Q: How does a small protein grip a site where greasy side chains lie among charges of both signs? The target is a DUF995 domain-containing protein from a Rhodocyclaceae bacterium, and the binder is a 91-residue minibinder.

Target: MNSLRAVAAVSATLLVLMGCAQTGRGPSAADGTPMSAPELLQLLTSGQDFERQGADGATSTWHFVRDGTVSASGVGVAAEGRWRIAGDRYCLRWVENAEAERCFRAYRQGDSVFALEGLDGEAAGTLTTRH

Starting binder: QHEHEHEHEHEENIERILRNAPPWFRRMYEELAENGVSPRDQLLFYRYIKNDEERREFFRRQLPDYLEDARRRRRSRSRSRSRSRRRLLNQ

The two are predicted to dock like this:
Amino acid sequence: MNSLRAVAAVSATLLVLMGCAQTGRGPSAADGTPMSAPELLQLLTSGQDFERQGADGATSTWHFVRDGTVSASGVGVAAEGRWRIAGDRYCLRWVENAEAERCFRAYRQGDSVFALEGLDGEAAGTLTTRH
Amino acid sequence: QHEHEHEHEHEENIERILRNAPPWFRRMYEELAENGVSPRDQLLFYRYIKNDEERREFFRRQLPDYLEDARRRRRSRSRSRSRSRRRLLNQ
Repeated sequence: MNSLRAVAAVSATLLVLMGCAQTGRGPSAADGTPMSAPELLQLLTSGQDFERQGADGATSTWHFVRDGTVSASGVGVAAEGRWRIAGDRYCLRWVENAEAERCFRAYRQGDSVFALEGLDGEAAGTLTTRH
Repeated sequence: QHEHEHEHEHEENIERILRNAPPWFRRMYEELAENGVSPRDQLLFYRYIKNDEERREFFRRQLPDYLEDARRRRRSRSRSRSRSRRRLLNQ
């Protein structure tokens, strides 16, 4: 009886650890190929528009310009800001919240789809090219 | 077999590019190499800028921030070791 209880307790502990790890990273980012800084530059300055889907599912259209500006527009929403490359990440500062820089890694998941990951490893939605 | 060929090929390609490169590109390459940028990424940067003067100028503007992040990564590695030691000592 006591041995069965000890085994069950260990099993429950392992399940908790696996669950926490899964919530921290999301499988979709792990399934893609990480992009380096020059690949990000090539993608973002390609002249393409992007559909940005946030982690909450909200969508908007983003455009990155070679002068370091970025714009986003959606239904009744528009924002402008600046972007830069830092390491293998791109970083954003929106005019309305210029003190809060957000940085993301991108993972290529297909010809047109790029999963985004924040600094803490959290899933941050996707960029999809429009062609 | 193919992996060692790819790395040697990248280094050889960079050496060819540098022989004919203007001084500003050679200086940029030296900064990239000093900060641990791989030969593969150096070639990808070159490919990005070689035929597009607007891309070349844009990349030159990004370079200081990119290099500062590379230096921060080196300092962050050192601080990460210190932070890990502090966590152990505080536990």

A: It has to cover the nonpolar surface without stranding polar groups. The site spans a target helix carrying P38, L41 and T45, a strand with W83, R84 and I85, and loops bearing R66 and D88. The binder faces it with its third and fourth helices. Every structure and binding effect here is computed, not measured.

Q: Each step mutates the parent, the best binder so far. Take R to Q at position 73 with L to A at position 88, both in helix 4. R73 grazes target G87 and D88, while L88 has no steady contact. Does this improve or worsen predicted binding?

A: It improves it, and both mutations carry forward. Q73 hydrogen bonds to the backbone of target D88, and A88 stays clear. A shorter amide may fit this loop better, though the paired mutations share the credit.

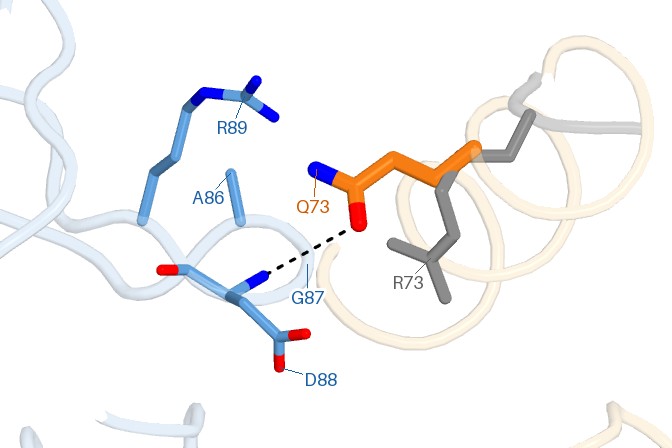
R to Q at position 73 near target G87 and D88, with the old side chain gray, the new one orange and target residues blue. In every panel, a dashed line is a polar contact in that particular model; the text follows the consensus of the predictions, so the two can differ.

Q: In helix 3, consider D to I at position 41 with Y to E at position 48. D41 hydrogen bonds to target S36, rests on P38 and lies near the similarly charged D88. Y48 covers target L41, Q42 and T45, hydrogen bonding to T45. Upgrade or downgrade?

A: A large predicted downgrade, so the parent stays. No reliable bound arrangement emerges. Isoleucine cannot make the aspartate's hydrogen bond, and glutamate puts charge where a ring covers leucine; either could be responsible.

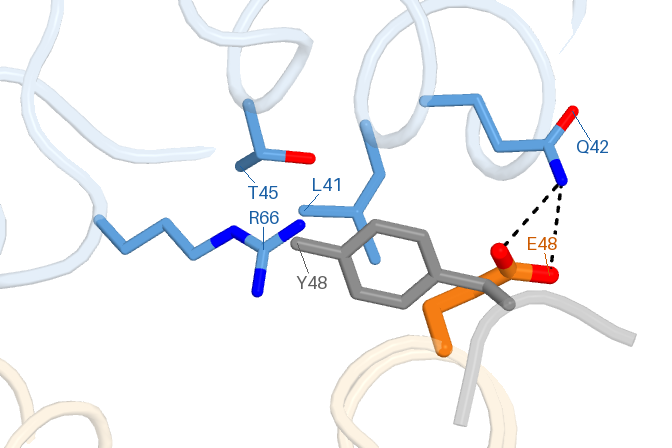
Y to E at position 48, with target L41, Q42 and T45.

Q: F to L at position 58 changes a helix 4 residue lying against target L41, T45, R66, D67 and W83. Is this a better binder than the parent?

A: Yes, it is predicted to be better and becomes the parent. L58 keeps only target R66, D67 and W83. Binder F45 now reaches target I85, and Y48 gains P38 and E39, although binder D41 loses its bond to S36. The smaller side chain probably lets the helices settle differently.

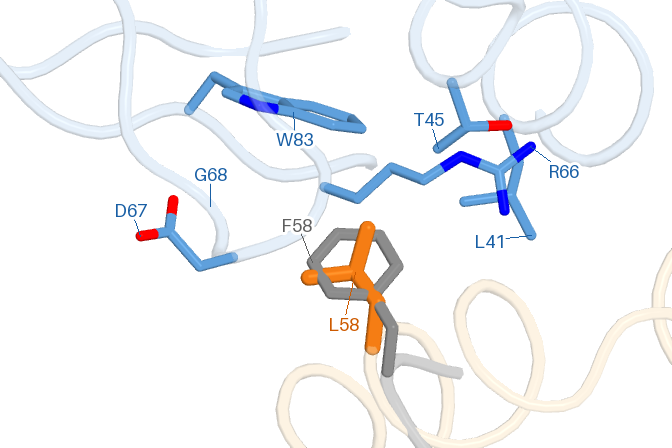
F to L at position 58, among target L41, R66, D67 and W83.

Q: Binder Q62 hydrogen bonds to the backbone of target W83 and I85 and leans on R84. What does Q to S at position 62 do to predicted binding?

A: It worsens it greatly and is dropped. The binder has no convincing placement. Glutamine's amide can both donate and accept hydrogen bonds along a strand edge, and serine is probably too short to substitute.

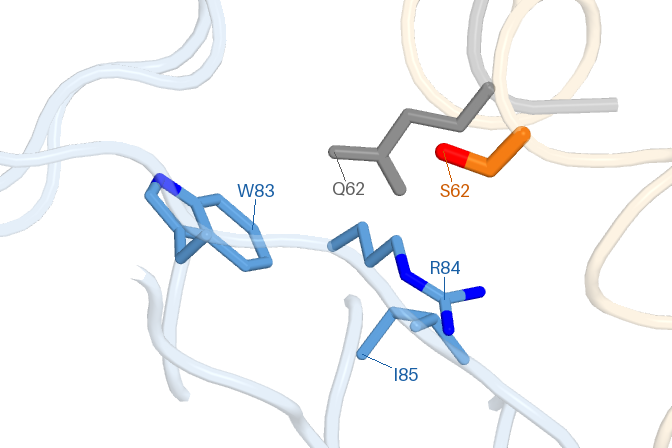
Q to S at position 62, beside target W83, R84 and I85.

Q: What about M to F at position 28 with L to F at position 58? M28, in helix 2, has no lasting target contact; L58 touches target R66, D67 and W83. Upgrade or downgrade?

A: A steep downgrade in the prediction, so neither is kept. F28 stays off the target. F58 regains target L41, but binder F45 loses I85, and Y48 slips from P38 and E39 toward L41 and T45. This largely undoes the earlier rearrangement, consistent with the ring being too bulky, though F28 may add harm.

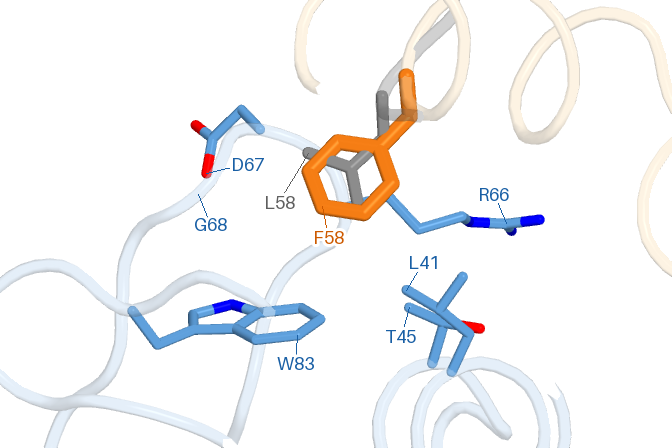
L to F at position 58, with target L41, R66 and W83.

Q: Take D to Y at position 41 with D to E at position 52. D41 sits on target P38, and D52, in a loop, forms a salt bridge with target R66. Does this beat the parent?

A: No, it is predicted to be far poorer and is discarded, with no dependable docking. Tyrosine may crowd the start of the target helix, or the longer acid may misalign the bridge; this step cannot separate them.

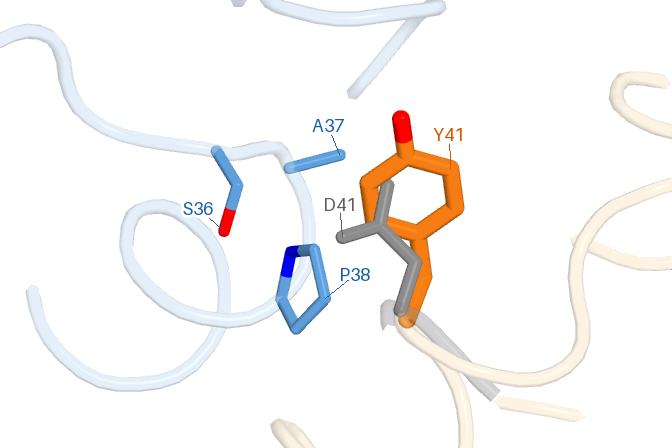
D to Y at position 41, laid onto the earlier design's pose near target S36, A37 and P38.

Q: Binder D65, in helix 4, only brushes target R84. Does D to E at position 65 help or hurt?

A: Neither; predicted binding looks about the same, and the parent stands. E65 reaches target R84 for packing and a salt bridge, while binder Y48 loses E39. The bridge may barely repay the cost of displacing water and ordering flexible side chains.

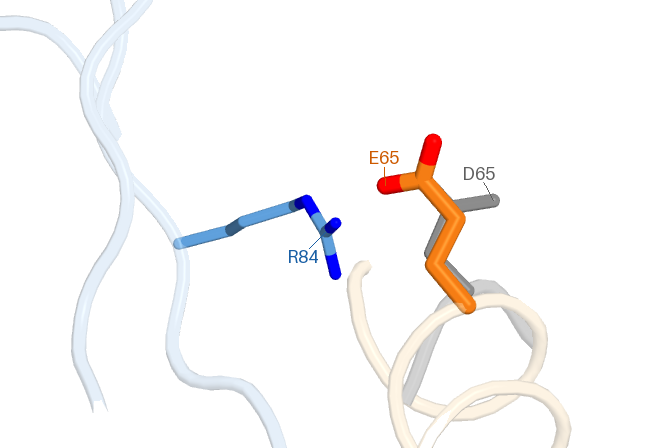
D to E at position 65, next to target R84.

Q: Consider E to Q at position 31, in helix 2, with A to V at position 70, in helix 4. Neither original residue holds a target contact. Upgrade or downgrade?

A: A predicted upgrade, giving a new parent. Q31 remains away from the target, V70 skims target G87, and binder Y66 now packs against that glycine. Binder Y48 loses a hydrogen bond to Q42, and L58 loses D67. Snugger packing at the loop might explain the gain, but neither mutation is tested alone.

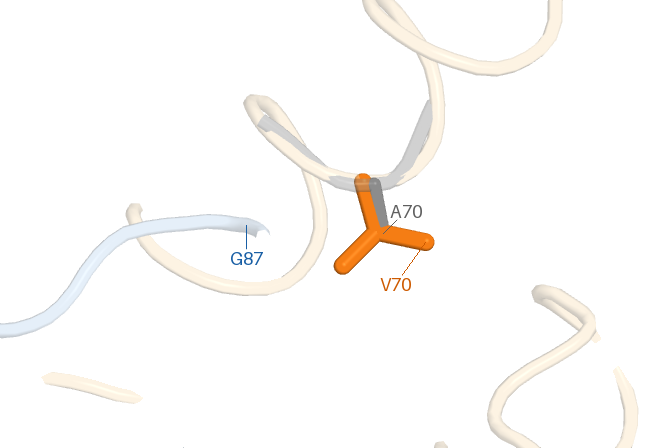
A to V at position 70 near target G87, with the old binder laid onto the new pose.

Q: Now pair E to R at position 53 with D to E at position 65. E53, in helix 4, makes no steady contact, and D65 grazes target R84. Is the variant a better binder?

A: No, they are computed to be on par, and the parent remains. E65 bridges to target R84 again. R53 finds no partner, which probably explains why reversing that charge matters little.

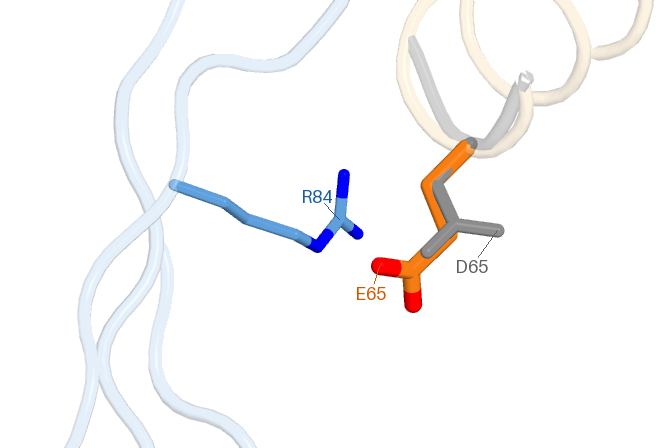
D to E at position 65, alongside target R84.

Q: And D to E at position 65 with S to A at position 78? D65 still just brushes target R84, while S78, farther along helix 4, is off the interface. Does binding improve or worsen?

A: Neither, by prediction, so neither is retained. The bridge to target R84 forms and A78 touches nothing on the target. Alanine generally favors helices, but no benefit shows here.

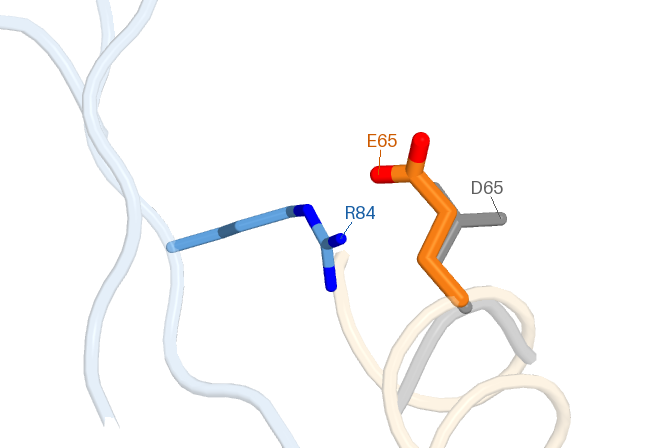
D to E at position 65, shown with target R84.

Q: Suppose D to E at position 65, with that same light touch on target R84, accompanies R to F at position 56, a helix 4 site without steady contact. Upgrade or downgrade?

A: A predicted downgrade, and it is set aside. E65 meets target R84 without a salt bridge, and binder F45 and F59 both lose target I85. Since E65 is neutral elsewhere, F56 is the likelier cause. It makes no stable target contact, so it may act by disturbing the binder's own packing.

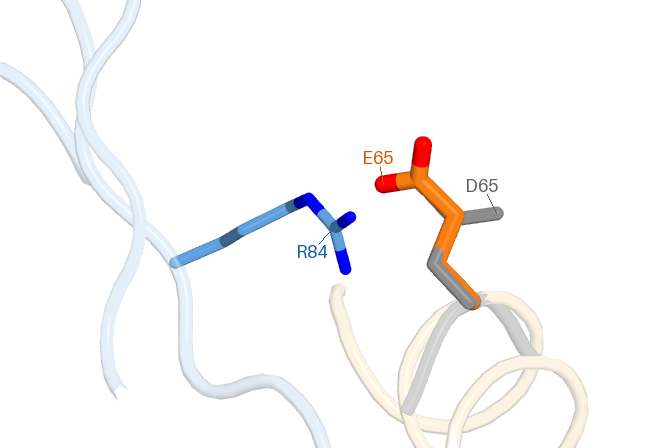
D to E at position 65, close to target R84.

Q: R to E at position 47 reverses a helix 3 charge with no regular target partner. Does that make a better binder?

A: No, the prediction puts them level, and R47 stays. E47 also lacks a partner, so the target seems indifferent to this charge.

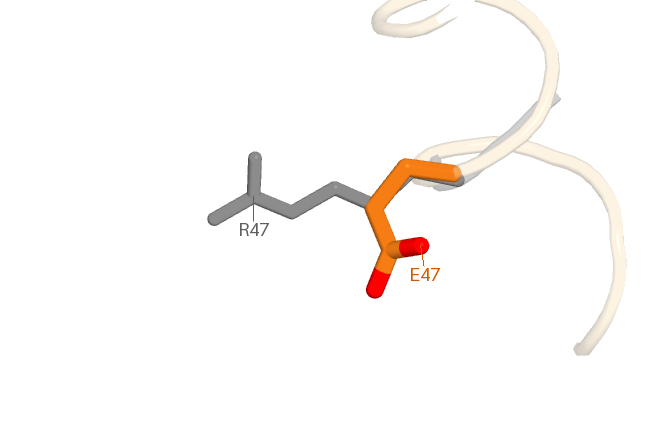
R to E at position 47, with no target residue close enough to draw.

Q: Take D to L at position 52 with R to D at position 55. D52 bridges to target R66. R55 lies near that same positive charge, packs against target L41, Q42 and T45, and hydrogen bonds to the latter pair. Does this help or hurt?

A: It hurts predicted binding severely and is rejected. D55 gains a salt bridge to target R66 but leaves the target helix. L52 hardly reaches R66, binder E54 loses its own bridge to it, and binder F59 loses I85. Relieving the repulsion apparently cannot offset these losses, though each mutation's share is unknown.

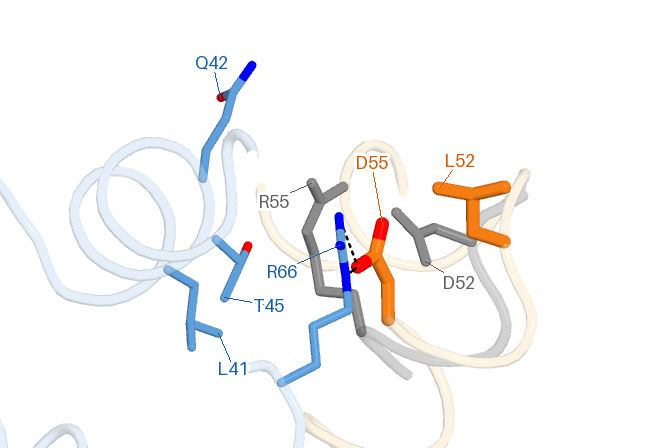
R to D at position 55 and D to L at position 52, with target L41, Q42, T45 and R66.

Q: H to R at position 6 and L to M at position 32 alter helices 1 and 2, where neither residue engages the target. Upgrade or downgrade?

A: Neither; a predicted sideways move that leaves the parent in place. Both replacements also stay off the interface, the likely reason little changes.

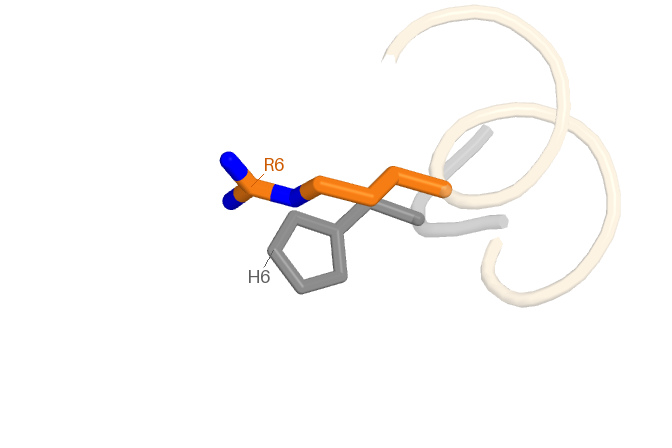
H to R at position 6, with the old binder laid onto the new pose and no target residue near enough to draw.

Q: Consider L to V at position 44 with Q to E at position 62. L44 rests on target P38; Q62 bonds to the backbone of target W83 and I85 and contacts R84. Is this the better binder?

A: No, it is expected to be much poorer and is not kept. No trustworthy complex forms. Glutamate matches glutamine's length but cannot donate a hydrogen bond to a backbone carbonyl. That fits the serine result, although the shorter valine may also weaken packing on P38.

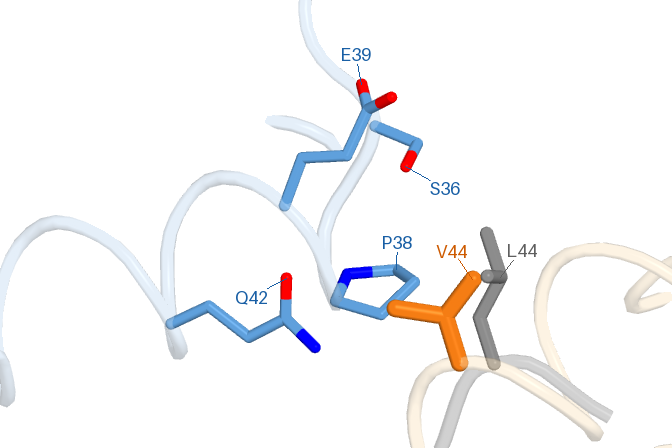
L to V at position 44, near target P38 and E39.

Q: What of E to K at position 54 with L to D at position 89? E54 packs against target R66 and forms a salt bridge with it, while L89 lies away from the target. Does binding improve or worsen?

A: Neither; the prediction is about unchanged, and the parent holds. K54 keeps the packing without the bridge, and D89 makes no contact. That bridge seems dispensable, perhaps because binder D52 also pairs with R66.

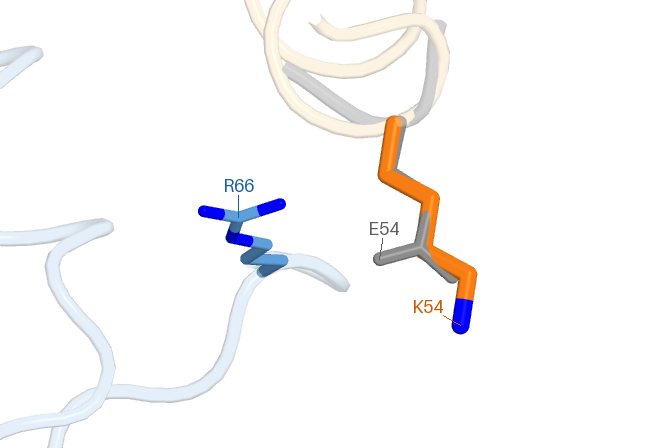
E to K at position 54, against target R66.

Q: Which design is best overall?

A: The current parent, carrying Q31, L58, V70, Q73 and A88. It is predicted to bind far better than the start, with a confidently modelled interface.

Final binder: QHEHEHEHEHEENIERILRNAPPWFRRMYEQLAENGVSPRDQLLFYRYIKNDEERRELFRRQLPDYLEDVRRQRRSRSRSRSRSRRRALNQ

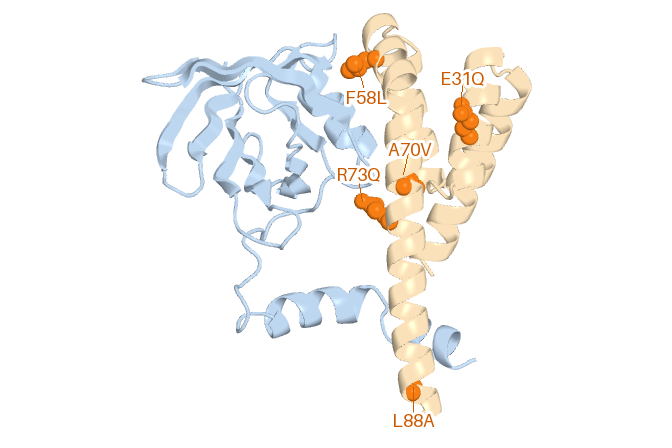
The whole final complex, with the target pale blue, the binder pale orange and side chains that differ from the start as orange spheres.

Q: What does this target want from a binder?

A: The predictions favor a nonpolar center, with binder L44, F45, Y48, F59 and Y66 covering target A37, P38, L41 and I85, and leucine rather than phenylalanine at position 58 against W83. They favor glutamine at position 62 for the strand backbone. On evidence from paired mutations, they also favor keeping D41 by target P38, D52 by R66 and the long R55 along the target helix, with V70 and Q73 at the G87 and D88 loop.

They disfavor shortening Q62, and variants that charge positions 48 or 62, put larger hydrophobic groups at 41 or place a ring at 56. Salt bridges from positions 54 and 65 add little predicted binding, so fit and well-placed hydrogen bonds appear to matter more than extra charge pairs.